# A minibinder interface with Flavobacteriales cytidine deaminase

The starting design, a 90-residue minibinder, lays a four-stranded sheet against a helix of its target, cytidine deaminase from Flavobacteriales. Its first strand and the following loop also pair with a target strand through backbone hydrogen bonds. The structures and binding outcomes described here all come from computational prediction rather than measurement.

Target sequence: MEKKTYQFEYQKFNDLNELTDSDRKLVQISKEAAEKAYAPYSNFRVGAAILLENGEILTGSNQENASYPVGICAERTLLSYVHANFPDLKKIKMAVSVLDTNKDVSPCGMCRQTILEYEALQNQSIEILLHSTSGSVLSISSASALLPLHFDNRSLS

Starting binder sequence: GDREYNVSVDVYPLKDSNDPDNPYLLIEVTVEVDGEYLSFFFQKYKNSKYTLGFYVPESGERIDKYKGKEFDSLDDVLKFALDTAIDYFN

Co-folded model of the target and the binder:
């Protein structure tokens, strides 16, 4: 029997003024996007903003359903739209903001797997910025850091 | 008195993936004084007034006090942001 260890590093910024101007703006855009969420069942509004390699920024928000498995998170809503309409542009950075908690937040398992799919397709990490009403921001270098021993397209070949 | 307020405007043409047929401008007005700043976020859809969403200091704590307030022009937006920032920092 052999025990193995997984470790990863992430950054926690105490407030928005510690970010670069570009990162601060992306977080603020994701925060504005969260206002557009359809979240009548949880009252948990999430917005996402994605920066593409050509400098374009697109947004999305969570869209709940009374049948909870039918709901779609902000990240999946946005990534699905971006891949369908801009499949050849690399996704550089995604900011995700939650309006209805002051606790640090992180993507759900389905959103982590979705981001990982697009990292693998483009062969490049997507940096993830996570923000709540606390004012702090978590910066994570890739979805693969959040999914140790993950399943991806290499698992199928 | 002697404080110098600097106002800057950044405009982001945005497409909401949940409503892609209604592109809009997100307008960030930043008022800076003595190394501190306050950023205001307004929305402008085609054929609509400017609407304030929120404003936020460097710490990131959002302020919703005037959410939904409407403005007829960019000049009105800039004046409101400046006046509000002056009140906030004094």
């Amino acid at each position: 029997m052999e025990k193995k260890t997984y470790q990863f590093e992430y950054q926690k910024f105490n407030d928005l003024n510690e970010l670069t101007d570009s990162d601060r703006k992306l977080v603020q855009i994701s925060k504005e996007a969260a206002e557009k969420a359809y979240a009548p069942y949880s009252n948990f509004r999430v917005g996402a903003a994605i920066l593409l390699e050509n400098g374009e920024i697109l947004t999305g928000s969570n869209q709940e359903n009374a049948s909870y498995p039918v709901g779609i998170c902000a990240e999946r809503t946005l990534l699905s739209y971006v891949h369908a309409n801009f499949p050849d542009l690399k996704k550089i950075k995604m900011a995700v903001s939650v309006l209805d908690t002051n606790k640090d937040v992180s993507p759900c398992g389905m959103c982590r797997q979705t981001i990982l799919e697009y990292e693998a397709l483009q062969n490049q990490s997507i940096e993830i910025l996570l923000h709540s009403t606390s004012g702090s921001v978590l910066s994570i270098s890739s979805a693969s850091a959040l999914l140790p021993l993950h399943f991806d397209n290499r698992s199928l070949s | 008195g002697d404080r110098e307020y600097n106002v800057s405007v950044d405009v982001y043409p945005l497409k909401d993936s949940n409503d892609p047929d209604n592109p809009y401008l997100l307008i960030e007005v930043t008022v800076e004084v003595d190394g501190e700043y306050l950023s205001f976020f307004f929305q402008k859809y085609k054929n609509s007034k400017y609407t304030l969403g929120f404003y936020v200091p460097e710490s990131g704590e959002r302020i919703d006090k005037y959410k939904g307030k409407e403005f007829d022009s960019l000049d009105d937006v800039l004046k409101f942001a400046l006046d509000t920032a002056i009140d906030y920092f004094n």

Each candidate carries mutations made in the template, the best binder up to that point.

## The first strand and the face of the sheet

With p.Lys15Tyr + p.Ser17Met + p.Leu26Trp, the predicted effect is strongly negative. In the template, binder Lys15 and Ser17 pair with the backbone of target Thr59 and touch target Tyr81, while binder Leu26 rests against target Ile29 and Glu32. The larger side chains may crowd these sites, but the candidate cannot be placed reliably, and no single mutation can be blamed.

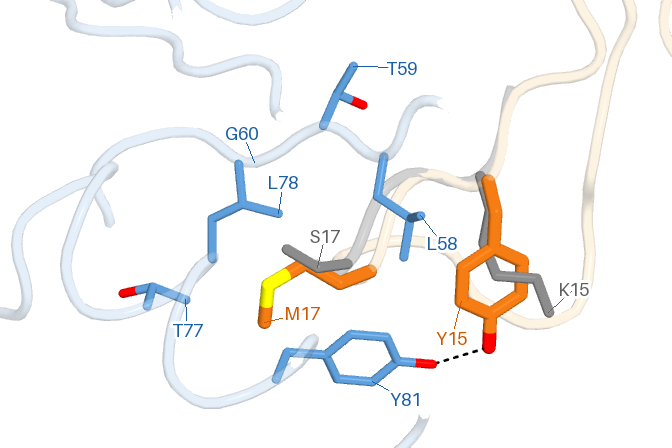
Binder p.Ser17Met and p.Lys15Tyr, with old side chains gray and new ones orange, beside target Leu58, Thr59, Gly60, Thr77, Leu78 and Tyr81 in blue. These views use one predicted model apiece and draw its polar contacts as dashes; a bond that most other predictions lack is treated as absent in the text.

The candidate p.Tyr12Phe + p.Gln43Arg improves the modelled interface and becomes the template. Binder Phe12 gives up the hydrogen bond to target Lys25 but keeps its ring against Lys25 and Ile29. Where binder Gln43 hydrogen-bonds to target Glu32 and Lys36, arginine forms a salt bridge with Glu32 and bonds to its backbone. This may outweigh repulsion from target Lys36, although the two mutations are not tested separately.

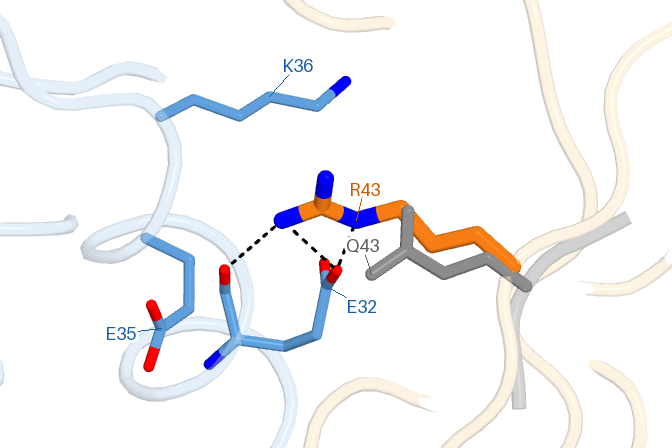
Binder p.Gln43Arg with target Glu32, Glu35 and Lys36.

Introducing p.Asp10Arg + p.Phe12Ala + p.Phe41Gln makes the design far less likely to bind, by the model, and leaves its position uncertain. In the template, binder Asp10 pairs with target Lys25, while the rings at positions 12 and 41 cover target Lys25, Ile29 and Gln28. Charge reversal beside a lysine and loss of nonpolar surface are both plausible causes.

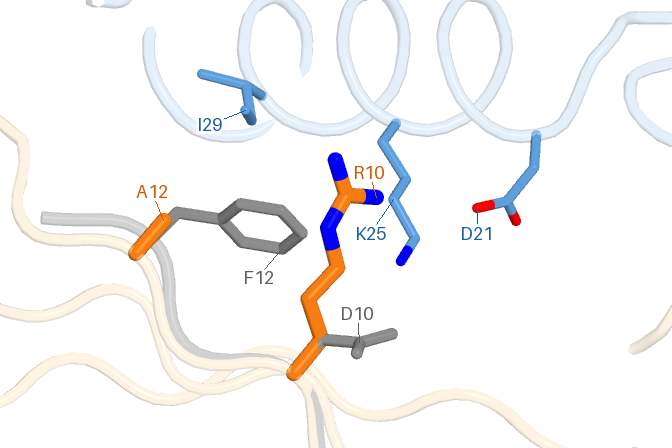
Binder p.Asp10Arg and p.Phe12Ala, superimposed on the template's pose, with target Asp21, Lys25 and Ile29.

For p.Val56Glu the predicted effect is positive, and the mutation is carried forward. Valine only grazes target Gln28, whereas the longer glutamate hydrogen-bonds to it and forms a salt bridge with target Lys31. A nearly idle position thus appears to gain the reach and charge that suit this polar part of the helix.

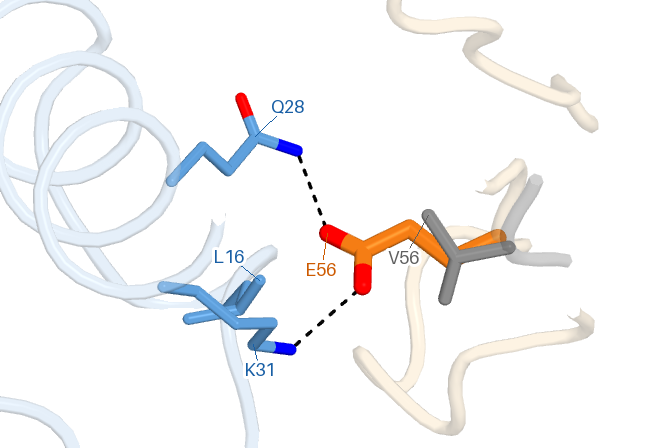
Binder p.Val56Glu with target Leu16, Gln28 and Lys31.

Under p.Lys15Arg + p.Asp16Leu + p.Ser59Gln, the modelled interface deteriorates sharply, and no dependable arrangement emerges. In the template, binder Lys15 lies against target Leu58 and Tyr81, binder Asp16 pairs with target Lys36, and binder Ser59 makes only glancing contact. Leucine cannot preserve the salt bridge, which may contribute, but the other mutations could matter as much.

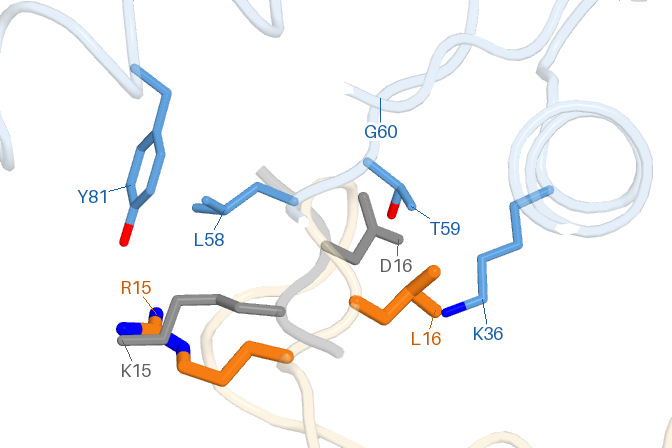
Binder p.Asp16Leu and p.Lys15Arg, superimposed on the template's pose, with target Lys36, Leu58, Thr59, Gly60 and Tyr81.

## The central strands and the neighbouring loop

The mutation p.Glu28Ile makes binding more likely, by the model, and enters the template. A salt bridge to target Arg24 disappears, and the isoleucine merely brushes target Gln28. Elsewhere, binder Asp10 settles against target Lys25, binder Ser39 hydrogen-bonds to target Gln28, and binder Phe41 reaches target Glu32. The benefit may be indirect, with a β-branched, strand-favoring residue helping to seat the sheet.

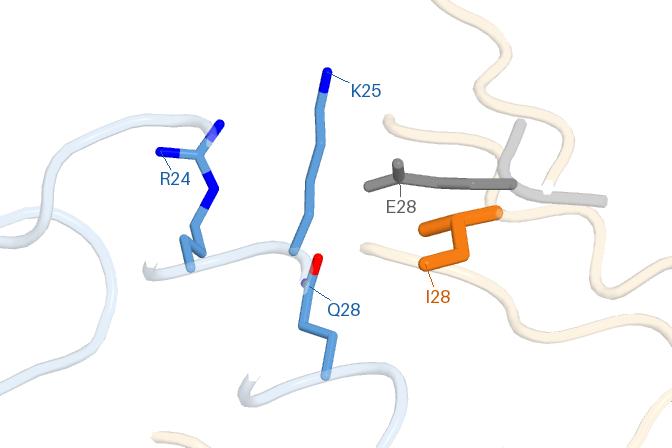
Binder p.Glu28Ile with target Arg24, Lys25 and Gln28.

With p.Tyr24Gly, the modelled interface deteriorates. The tyrosine leans on target Lys36, whereas glycine makes no lasting contact, and binder Leu14 also loses its hold on target Ile29 and Ile57. Removing the ring and making the strand more flexible probably loosens the surrounding packing.

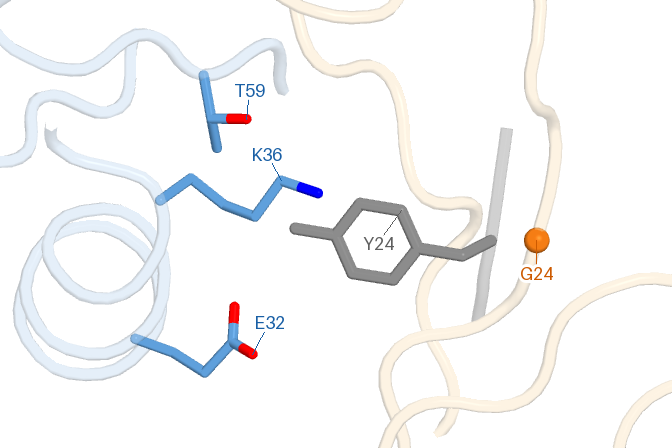
Binder p.Tyr24Gly with target Glu32, Lys36 and Thr59.

The predicted effect of p.Ser17Val is essentially neutral, so the template keeps serine. Valine retains the backbone pairing with target Thr59 and contact with target Leu78 and Tyr81, and adds packing against target Leu58, Thr59 and Thr77. It loses serine's side-chain hydrogen bond to the Thr59 backbone, and these changes may cancel.

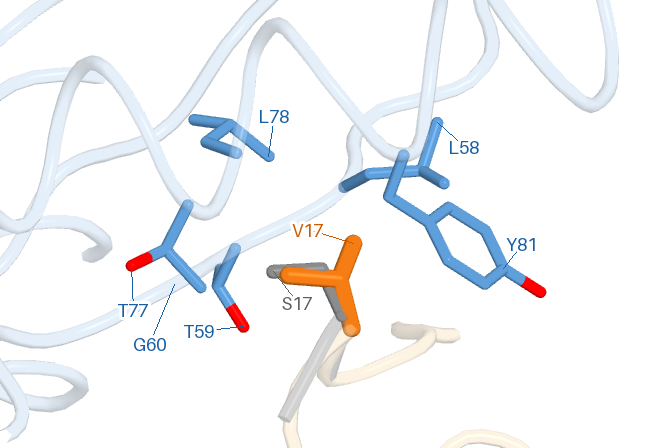
Binder p.Ser17Val with target Leu58, Thr59, Gly60, Thr77, Leu78 and Tyr81.

After p.Phe41Leu, the modelled interface improves, and the candidate becomes the template. Leucine touches target Gln28 and Glu32 just as phenylalanine does. Binder Ile28 gains contact with target Lys25, but binder Phe54 leaves target Glu35, and binder Asp10 approaches the like-charged target Asp21. These mixed shifts do not clearly explain the gain.

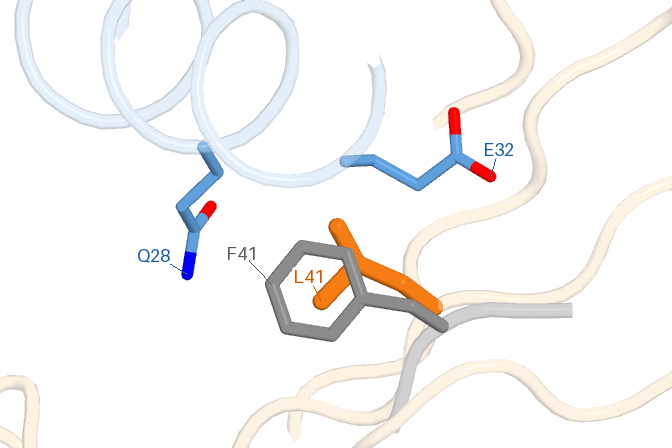
Binder p.Phe41Leu with target Gln28 and Glu32.

The pair p.Asn18Asp + p.Ile28Leu has a negative predicted effect. Aspartate keeps a hydrogen bond to target Ser61 and adds one to target Gln63, but loses the bond to the Ser61 backbone, possibly because it lacks asparagine's amide donor. Binder Leu28 still meets target Lys25, while binder Leu14 and Lys15 slip away from target Ile29 and Leu58, respectively. Either mutation could be responsible.

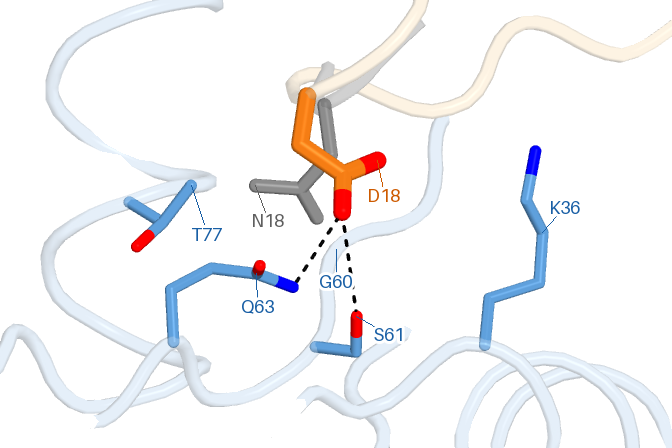
Binder p.Asn18Asp with target Lys36, Gly60, Ser61, Gln63 and Thr77.

Combining p.Ser17Val + p.Ser39Asp + p.Gly53Ala gives a candidate more likely to bind, by the model, and all three mutations are retained. Binder Val17 again trades a hydrogen bond for broader packing. Binder Asp39 keeps serine's hydrogen bond to target Gln28 and adds a salt bridge with target Arg24. Binder Ala53 skims target Glu32 and Glu35, where glycine has no stable contact. Since valine alone is neutral in an earlier template, the new salt bridge is a plausible contributor, though its effect is not isolated.

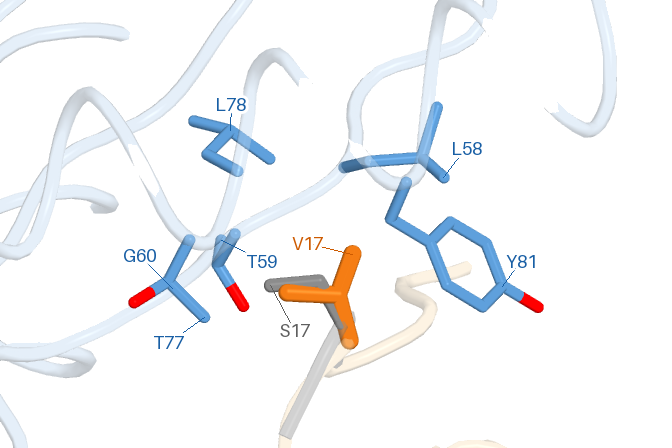
Binder p.Ser17Val beside target Leu58, Thr59, Gly60, Thr77, Leu78 and Tyr81.

For p.Val17Leu, the predicted effect is negative. Leucine preserves the backbone pairing and contact with target Leu78 and Tyr81, but loses valine's packing against target Leu58, Thr59 and Thr77. Binder Lys15 and Pro20 also part from target Tyr81, suggesting that the longer side chain props the loop away from the surface.

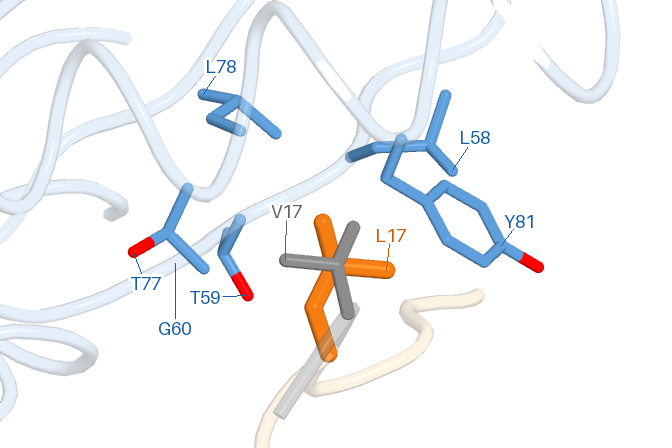
Binder p.Val17Leu with target Leu58, Thr59, Gly60, Thr77, Leu78 and Tyr81.

## The charged rim

The mutation p.Lys67Arg leaves the modelled interface about as it is and is not adopted. Both side chains form a salt bridge with target Glu35, so either positive group seems to serve.

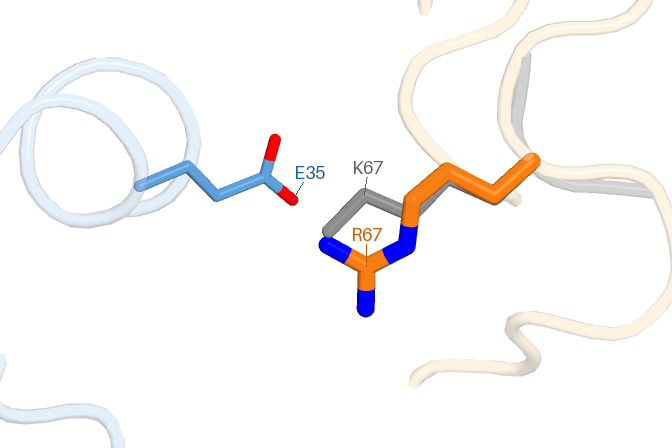
Binder p.Lys67Arg with target Glu35.

With p.Tyr37Asp, predicted binding hardly changes, and the template stands. Aspartate keeps tyrosine's contact with target Arg24 and adds a salt bridge to it. Because binder Asp39 already pairs with that arginine, another acid may have little to offer.

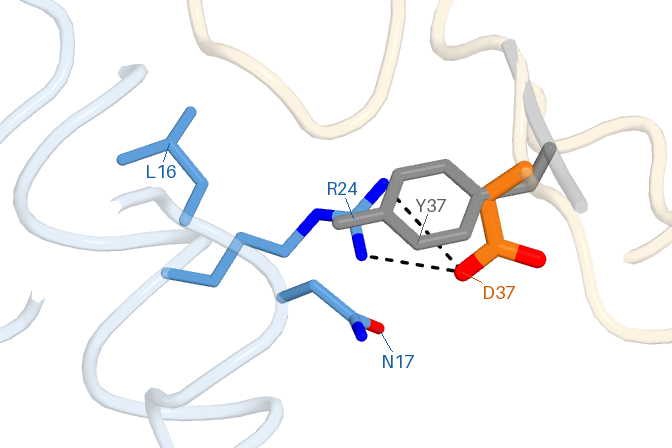
Binder p.Tyr37Asp with target Leu16, Asn17 and Arg24.

## Between the target's helix and strand

Under p.Leu14Trp, the modelled interface deteriorates markedly. Leucine sits against target Ile29 and Ile57, and tryptophan touches both as well as target Thr59. However, binder Arg43 loses a salt bridge to target Glu35. The bulky ring may displace the sheet, although the contacts alone hardly explain so large a decline.

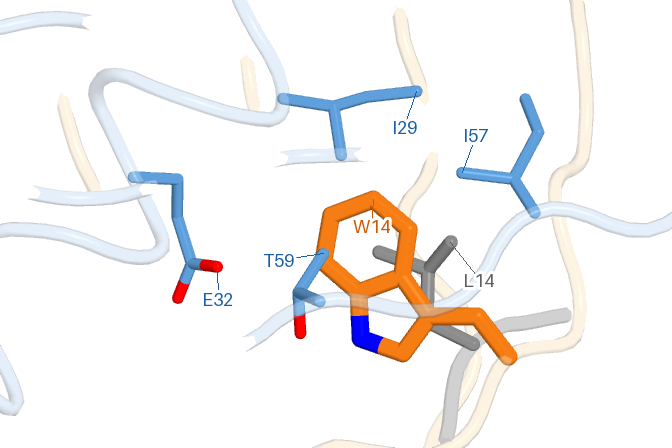
Binder p.Leu14Trp with target Ile29, Glu32, Ile57 and Thr59.

The candidate p.Leu14Tyr + p.Asn18Ser is much less likely to bind, by the model. Tyrosine leaves the target's isoleucines for Glu32 and Thr59, hydrogen-bonding to Thr59 and to the backbone of target Ala33. The short serine loses asparagine's hydrogen bonds to target Ser61, and binder Asp16 no longer pairs with target Lys36. Poor accommodation of a ring at position 14 would agree with the tryptophan result, but both mutations may contribute.

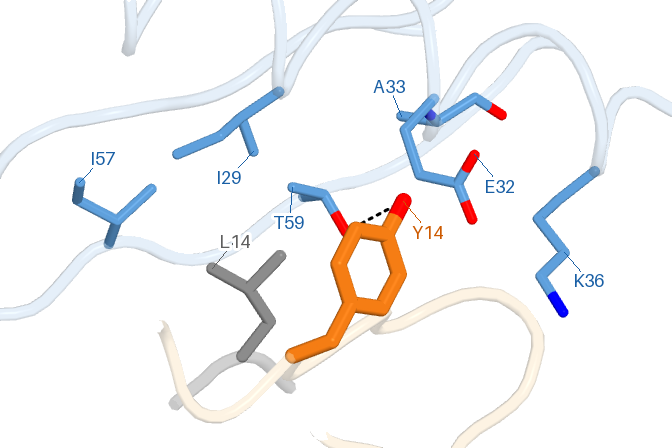
Binder p.Leu14Tyr with target Ile29, Glu32, Ala33, Lys36, Ile57 and Thr59.

## The interface as a whole

The best design carries p.Tyr12Phe + p.Ser17Val + p.Glu28Ile + p.Ser39Asp + p.Phe41Leu + p.Gln43Arg + p.Gly53Ala + p.Val56Glu. Its interface is confidently predicted and, by the model, far better than that of the starting design.

Final binder sequence: GDREYNVSVDVFPLKDVNDPDNPYLLIIVTVEVDGEYLDFLFRKYKNSKYTLAFYEPESGERIDKYKGKEFDSLDDVLKFALDTAIDYFN

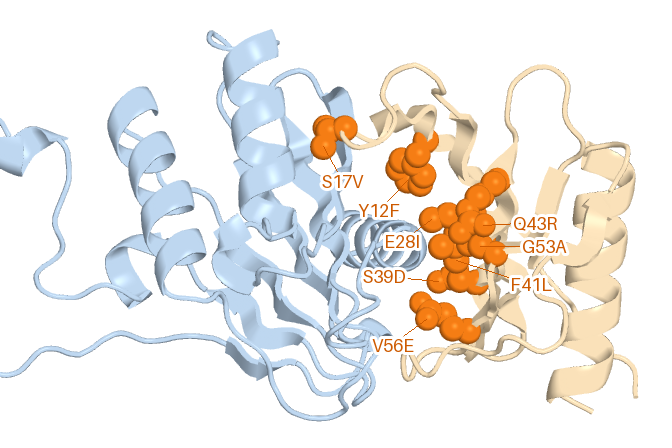
The whole final complex, with the target pale blue, the binder pale orange and side chains that differ from the start as orange spheres.

Along the target's strand, the predictions favor backbone pairing from binder positions 15 and 17 to target Thr59, surrounded by side chains of modest size. These are leucine at 14 against target Ile29 and Ile57, valine or serine at 17 beside target Leu78 and Tyr81, and probably asparagine at 18 for target Ser61.

Over the target's helix, they favor a largely nonpolar centre of binder Phe12, Tyr24, Leu26, Ile28 and Leu41. Complementary charges surround it: acids at binder positions 10, 16, 39 and 56 face target Lys25, Lys36, Arg24 and Lys31, respectively. Binder Arg43 meets target Glu32 and Glu35, and either lysine or arginine at 67 also serves Glu35.

The predictions disfavor large rings at binder position 14, side chains longer than valine at 17, and glycine at 24. Removing the acids at 10 and 16 also looks risky, though that evidence comes only from combined mutations. An extra salt bridge brings no clear predicted gain at target Arg24 once that residue has a partner.